The target is an aminotransferase class I/II-fold pyridoxal phosphate-dependent enzyme from Streptomyces.

Target sequence, possibly a single domain: PAPRARIAHGVLGYTDWRHEDFLSALRHWFTTRYDTELDTDRVVYAPSVLNQVSQLLRMWSAPGDGVVVHTPTYDGFRKAVGGLGRELRGVPVGDTAALERELARGDSRVLILCSPHNPTGRVWTESELTAFARLAAAYDVAVISDEIHADFVHPEFVPAGRRHLPWTRFGTGRWAIVTSASKSFNFPALSGSYGIIGDPDDHAEFMRRMLTAEGLASPAVLTLT

Starting nanobody, numbered sequentially along the chain: EVQLVESGGGLVQAGGSLRLFCAASGFTVGDYVMAWLRQAPGKRREWVALIYVLGNLSYADSVKDRFTISRDNAKNTVSLQMNSLKPEDTAIYFCARRTRYGYDLWGQGTQVTVSS

Here is the predicted structure of the unmutated complex.
């Protein structure tokens, strides 16, 4: 049957058969497409990618803190970071030495990593992702990996050894993946964002915030029930 | 136990060379920014050289082209090669570990004295 029922995850912590079907499909996708075992206990939902990013920025930074991105960057991140009183800091795509120098200044708390990078289309290598993870650990920086464009990286259209590698394989400390379910899985009536939060305490805090403030007042959360 | 131990200091004539060593225990030097700083008598401690996590190097202007910082991950050490030494380089030299919160671990220091 076509899924017509709404999911009330932000309000009730509600689970139904479509939720379990989605998690099963997601686990299968990560295994088959990315050769990665996904811990579906770490999955979260949000009305949009930018809503999810904004909540994570509130959790992992304070007003005045730096948020680092690779340039050129999606304008939505500039608006979200600025709207929360954080300072957007840009470093050129492909210049990992510049990234370290920026983080070494000591006043940045979050790296928003577009993986693959929008708009350049850059698919990060394992070596680059490993370097990003080392830097995040060394400078105590949380990572938000925006992977909404990962589905556009098809194995038959990229050189051997150049495939999307999800941040679950590299993340240590505080990290999350943010992305969209609706286009990748052809899952009718589910529109919005899902994510993966690595640390269980951060996962619980994200869920608490969605239930108490932002999620209860959102029409998108109510339509997902 | 987490510690840094410097060695290699001593007396050298102007124009000479000296190599300082810093041995780390309790952590991996490659996972942190490692630095050499120095303090001359009656002066404030000043930064001399840095080696970043990914291996990039930075130097104070006063030592640029004369000093070389390096890291040996196999031995878990950081070194400072000091060439063309001047009397103004006379100081206690410290090895330090740096995090986003600043320098959080220091060695005891090693004296370098450059005579004219």
């Amino acid at each position: 049957p076509a899924p017509r029922a709404r999911i009330a995850h932000g309000v009730l912590g509600y689970t139904d058969w479509r939720h379990e079907d989605f998690l099963s499909a997601l686990r299968h996708w990560f295994t088959t497409r990315y050769d990665t075992e996904l811990d579906t206990d770490r999955v979260v939902y949000a009305p949009s990618v930018l809503n999810q990013v904004s909540q994570l920025l509130r959790m992992w930074s304070a007003p005045g803190d730096g948020v680092v991105v690779h340039t050129p960057t999606y304008d939505g991140f500039r608006k979200a970071v600025g709207g929360l009183g954080r300072e957007l800091r840009g470093v050129p795509v492909g210049d990992t030495a510049a990234l370290e120098r920026e983080l070494a200044r000591g006043d940045s708390r979050v790296l928003i990593l577009c993986s693959p990078h929008n708009p350049t289309g850059r698919v990060w290598t394992e070596s680059e992702l490993t370097a990003f993870a080392r830097l995040a650990a060394a400078y105590d920086v949380a990572v938000i990996s925006d992977e909404i464009h990962a589905d556009f990286v098809h194995p038959e259209f990229v050189p051997a050894g150049r495939r999307h590698l999800p941040w679950t394989r590299f993340g240590t400390g505080r990290w999350a993946i943010v992305t969209s379910a609706s286009k990748s899985f052809n899952f009718p009536a589910l529109s919005g964002s899902y994510g993966i939060i690595g640390d269980p305490d951060d996962h619980a805090e994200f869920m608490r915030r969605m239930l108490t403030a932002e999620g209860l007042a959102s029409p998108a959360v109510l339509t997902l029930t | 136990e987490v510690q840094l131990v410097e060695s290699g200091g001593g007396l050298v004539q102007a124009g000479g060379s000296l190599r300082l060593f810093c041995a780390a225990s309790g952590f991996t030097v490659g996972d942190y920014v490692m630095a050499w700083l120095r303090q001359a008598p009656g002066k404030r401690r000043e930064w001399v050289a840095l080696i970043y996590v990914l291996g990039n190097l930075s130097y104070a202007d006063s030592v640029k082209d004369r000093f070389t910082i390096s890291r040996d991950n196999a031995k878990n050490t950081v070194s400072l090669q000091m060439n063309s030494l001047k009397p103004e380089d006379t100081a206690i030299y410290f090895c330090a570990r740096r995090t986003r919160y600043g320098y959080d671990l220091w060695g005891q220091g090693t004296q370098v004295t450059v005579s004219s």

All structures and changes in binding here come from computation, not measurement.

The first design makes N56S in the binder's CDR2 loop, where Asn56 only grazes the target's Ala97. If you make this edit, predicted binding goes up. Ser56 grazes the same residue, and the binder's Leu54 loses its contact with target Thr96, so the contacts don't explain the gain. N56S is kept in the baseline, the best design so far, on which each new edit is made.

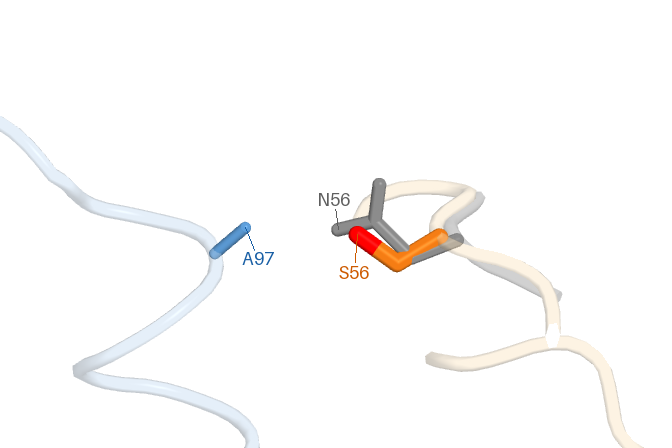
N56S beside target Ala97, with the old side chain in gray, the new one in orange and the target in blue. Throughout, dashed lines are the polar contacts of just the one model drawn; the description keeps to bonds found in a majority of the models.

Next is V33W in CDR1, where Val33 rests against the target's Tyr139. With this edit, the modelled complex seems far more loosely bound. No reliable binding pose emerges, probably because there is no room for tryptophan's large ring system.

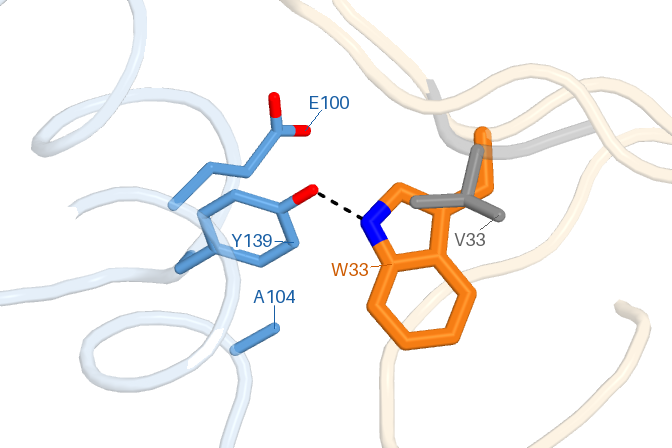
V33W with target Glu100, Ala104 and Tyr139.

R100M changes a CDR3 arginine that hydrogen-bonds to the backbone of target Gly106 and Tyr139 and lies against both, as well as Arg109 and Asp140. The edit sharply weakens predicted binding. The nanobody can no longer be placed with confidence. Methionine removes a positive charge from beside Arg109, but losing the hydrogen bonds likely costs more than that saves.

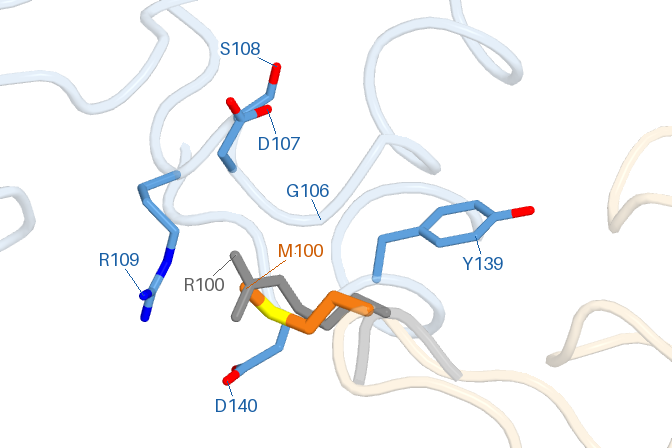
R100M with target Gly106, Arg109, Tyr139 and Asp140.

V53Y replaces a CDR2 valine that touches target Leu135 and Tyr139 while its backbone hydrogen-bonds to Glu100. Relative to the baseline, computed binding deteriorates badly. The pose is uncertain, and a plausible cause is that tyrosine crowds a spot sized for a compact side chain.

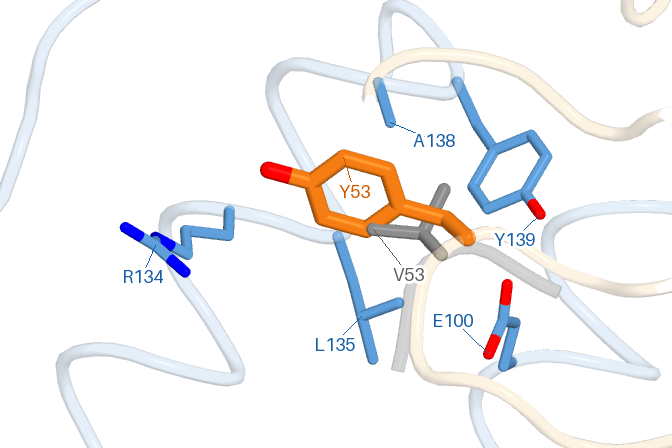
V53Y with target Glu100, Arg134, Leu135 and Tyr139.

R100W returns to the binder's Arg100 and its hydrogen bonds to target Gly106 and Tyr139. Against the baseline, this variant ranks far lower for predicted binding. It finds no convincing pose, suggesting that a broad aromatic surface cannot replace arginine's flexible reach and polar tip.

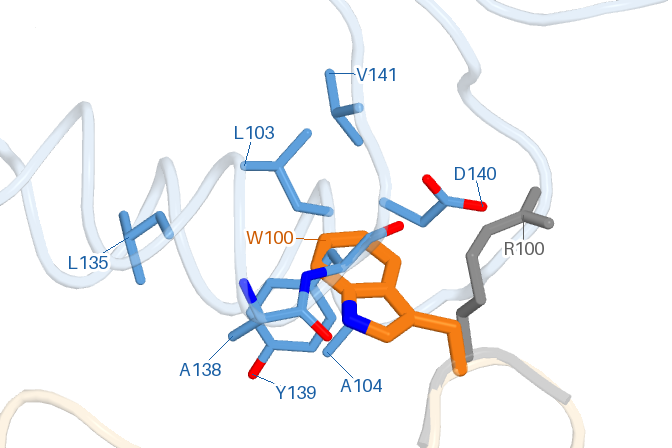
R100W laid onto the earlier design's pose, with target Ala104, Tyr139 and Asp140.

V33A trims the binder's valine that sits against target Tyr139. If you make this edit, binding is predicted to go up. Ala33 only brushes target Glu100 and Tyr139, but other binder residues gain contacts: Val53 meets Glu100, Leu54 regains Thr96, and Arg98 hydrogen-bonds to the backbone of Ala104. The binder's Arg100 gives up its bond to Tyr139. Taken with V33W, this suggests that less bulk here lets the surrounding loops settle closer. The baseline now carries N56S and V33A.

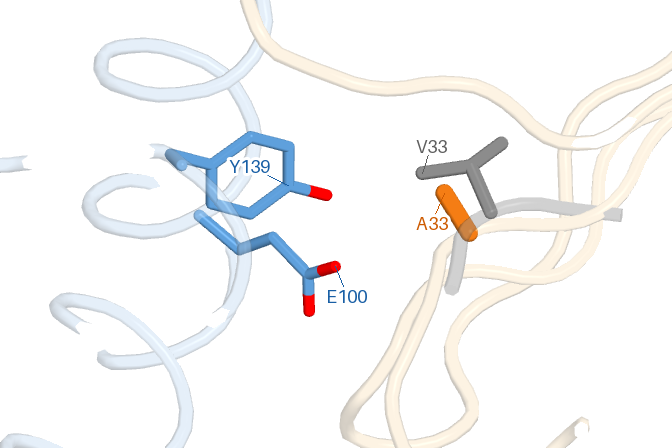
V33A with target Glu100 and Tyr139.

R100L swaps out the CDR3 arginine, which now hydrogen-bonds to target Gly106 and still touches Arg109, Tyr139 and Asp140. With leucine there, the predicted complex seems much more loosely bound. Its geometry is unresolved. Like methionine, leucine is hydrophobic and has no side-chain donor for the target's backbone, which may be the problem.

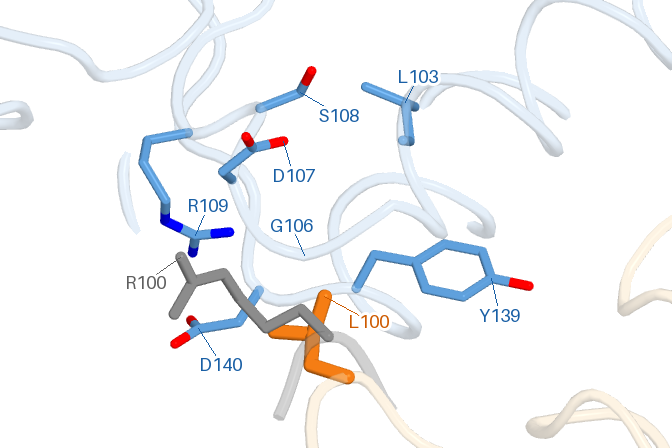
R100L with target Gly106, Arg109, Tyr139 and Asp140.

L54W enlarges a CDR2 leucine nestled among target Thr96, Ala131 and Leu135, with its backbone hydrogen-bonded to Glu100. The edit greatly weakens computed binding. No dependable pose is found, perhaps because tryptophan is too wide for the space between these helical residues.

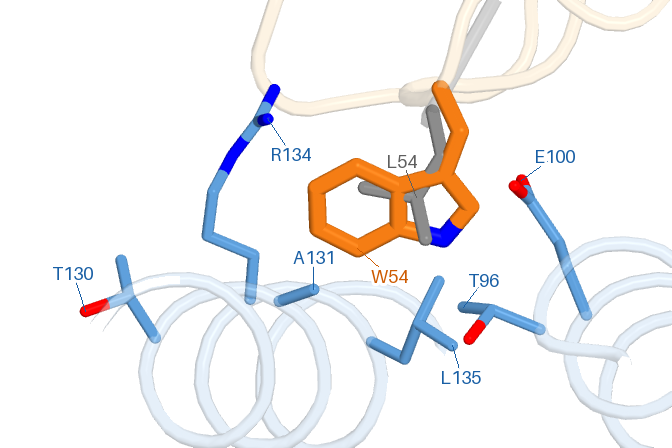
L54W laid onto the earlier design's pose, with target Thr96, Glu100, Ala131 and Leu135.

T99D puts an acid in CDR3, where Thr99 lightly touches target Ala138 and Tyr139. Compared with the baseline, predicted binding deteriorates steeply. Asp99 keeps those light contacts, but the binder's Leu54 loses target Thr96 and its Arg100 loses target Asp140. A negative charge may be poorly tolerated beside this largely nonpolar patch, with Asp140 nearby.

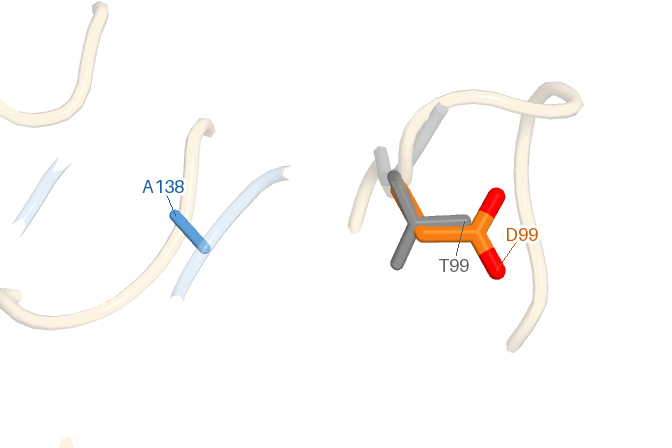
T99D beside target Ala138.

L54Y places tyrosine where the binder's leucine meets target Thr96, Ala131 and Leu135. This variant ranks far below the baseline for modelled binding. As with tryptophan, the nanobody has no clear placement, so the site appears to prefer a branched aliphatic side chain to a large ring.

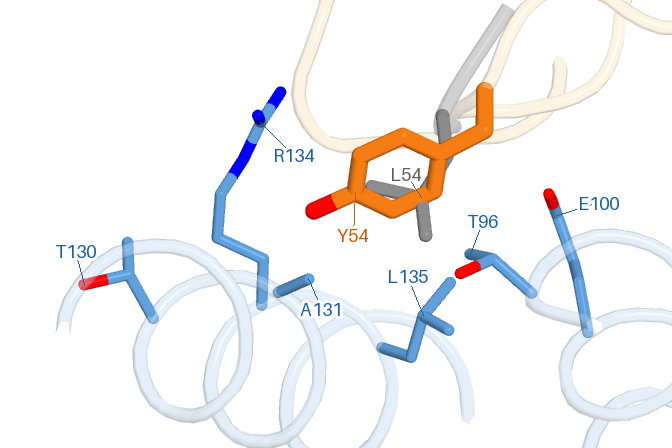
L54Y with target Thr96, Glu100, Ala131 and Leu135.

Y52H alters the CDR2 tyrosine lying against target Glu100 and Arg101. Make this edit, and expected binding goes down a long way. There is no trustworthy pose to inspect, but histidine's smaller, more polar ring probably covers those long side chains less well.

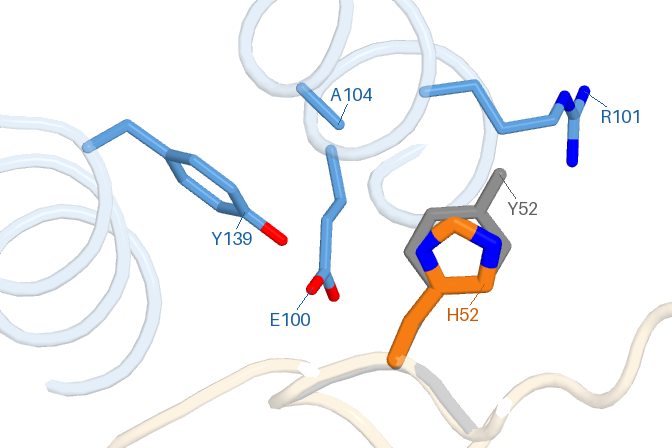
Y52H laid onto the earlier design's pose, with target Glu100, Arg101 and Ala104.

R98W replaces the CDR3 arginine that hydrogen-bonds to the backbone of target Ala104. With this edit, the computed complex seems far more loosely bound. The nanobody adopts a different pose, in which Trp98 touches target Tyr74, Asn118 and Pro119 and hydrogen-bonds to Asn118. Arg98 likely helps hold the original arrangement, and the new contacts do not appear to compensate for leaving it.

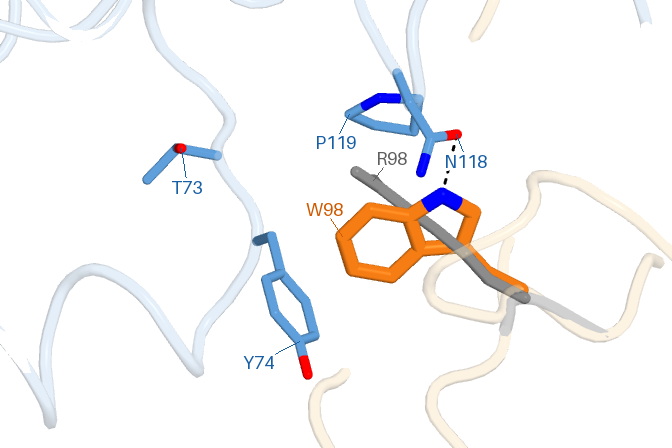
R98W with the old binder laid onto the new pose, near target Tyr74, Asn118 and Pro119.

G30S adds a small side chain in CDR1, where the backbone of Gly30 hydrogen-bonds to target Arg134. The edit has essentially no effect on predicted binding. Ser30 keeps the bond, which needs no particular side chain, and the baseline keeps its glycine.

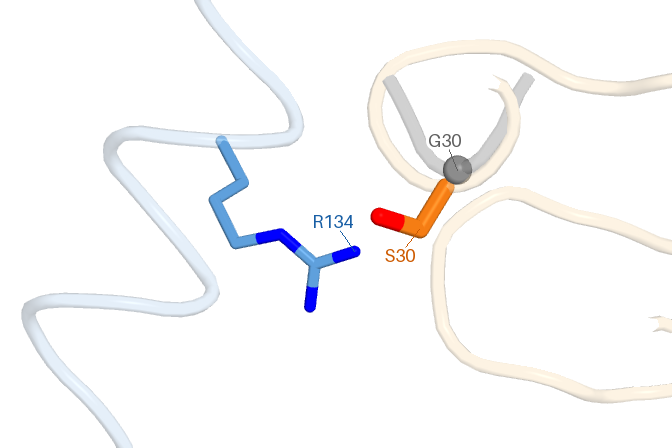
G30S beside target Arg134.

R100W comes up again, now alongside V33A, replacing the arginine that bonds to target Gly106 and touches Arg109, Tyr139 and Asp140. Relative to the baseline, modelled binding deteriorates severely. This time there is a pose to read: Trp100 lies against Gly106, Arg109 and Tyr139, but lacks the hydrogen bond and the Asp140 contact. Packing alone seems insufficient, consistent with the methionine and leucine results.

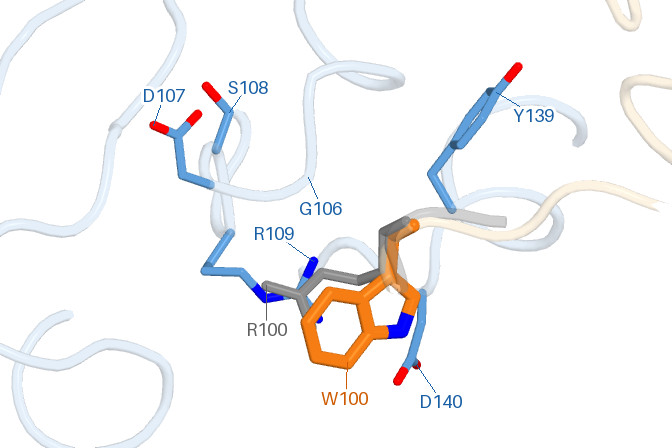
R100W with target Gly106, Arg109, Tyr139 and Asp140.

G30R puts a long, charged side chain on the binder residue whose backbone bonds to target Arg134. The variant ranks about level with the baseline for predicted binding. Arg30 keeps the bond and leans on Arg134, but brings like charges together. Binder Leu54 also loses target Thr96, and binder Arg98 its bond to Ala104. Gains and losses may cancel, and the edit is not kept.

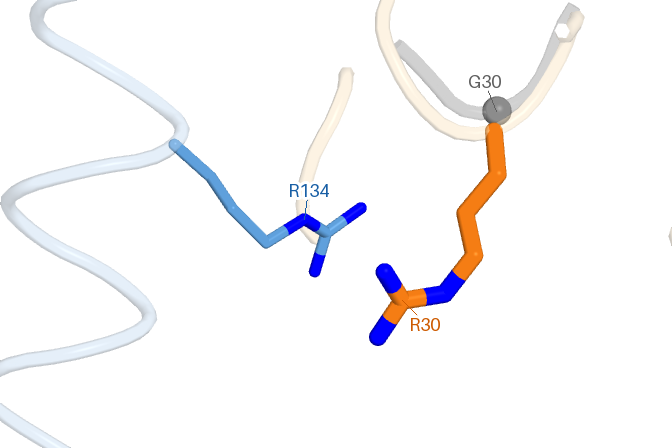
G30R beside target Arg134.

V53G removes a binder side chain that now touches target Glu100, Arg134, Leu135 and Tyr139, at a position whose backbone bonds to Glu100 and Arg134. If you make this edit, predicted binding drops sharply. No well-defined pose remains. Glycine probably leaves a gap and loosens the loop, so with tyrosine also faring badly, the position seems to need a close fit.

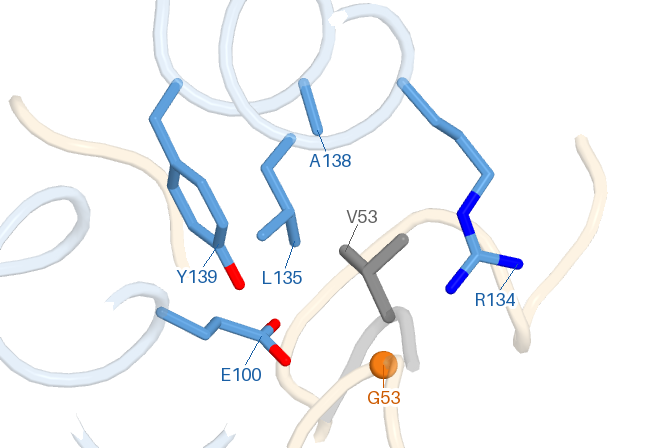
V53G with target Glu100, Arg134, Leu135 and Tyr139.

Y101N shortens the CDR3 residue that hydrogen-bonds to target Asp140. With this edit, the modelled complex seems about as tightly bound as before. Asn101 makes no consistent contact with the target, which suggests that the tyrosine's bond contributes little. The baseline stays as it is.

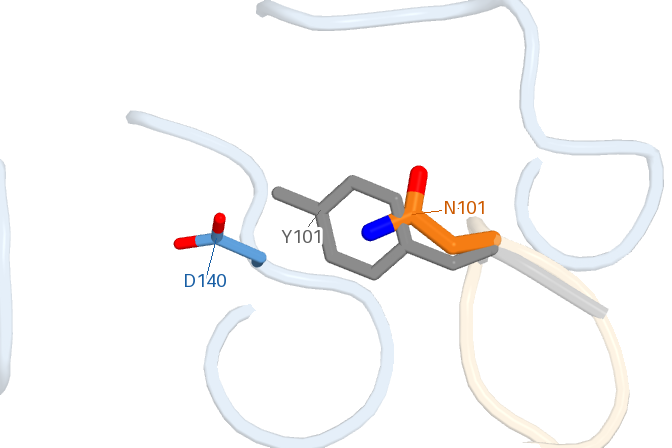
Y101N beside target Asp140.

The best design overall carries N56S and V33A. Its predicted binding is far better than the starting nanobody's, and its interface is modelled with confidence.

Final sequence: EVQLVESGGGLVQAGGSLRLFCAASGFTVGDYAMAWLRQAPGKRREWVALIYVLGSLSYADSVKDRFTISRDNAKNTVSLQMNSLKPEDTAIYFCARRTRYGYDLWGQGTQVTVSS

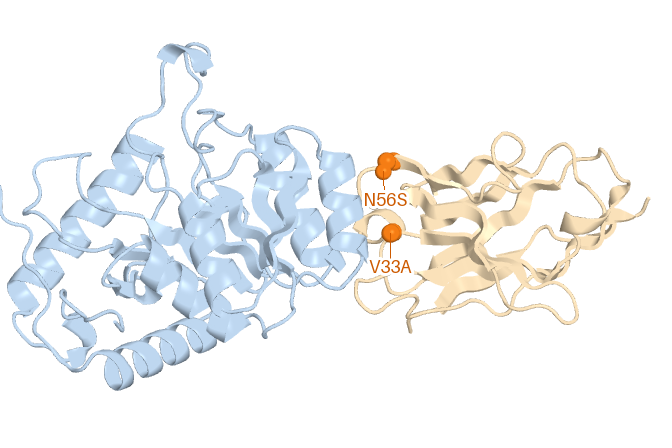
The whole final complex, with the target in pale blue, the binder in pale orange and the side chains from N56S and V33A as orange spheres.

For this target, the predictions favor a binder whose CDR2 fits closely against the helices. That means a tyrosine ring at binder position 52 over target Glu100 and Arg101, a compact hydrophobic valine at 53 against Leu135 and Tyr139, and an aliphatic leucine at 54 among Thr96, Ala131 and Leu135. Hydrogen bonds from this loop's backbone to target Glu100 and Arg134 complete the fit. In CDR3, the predictions favor arginines at 98 and 100, which reach the target backbone at Ala104 and Gly106, even though the latter arginine sits near a like charge.

Around that core, predicted binding benefits from small residues, alanine at binder position 33 and serine at 56, while 30 and 101 tolerate the edits tried. The changes to avoid are large aromatics at 33, 53 and 54, glycine at 53, histidine at 52, aspartate at 99, and hydrophobic replacements for either arginine.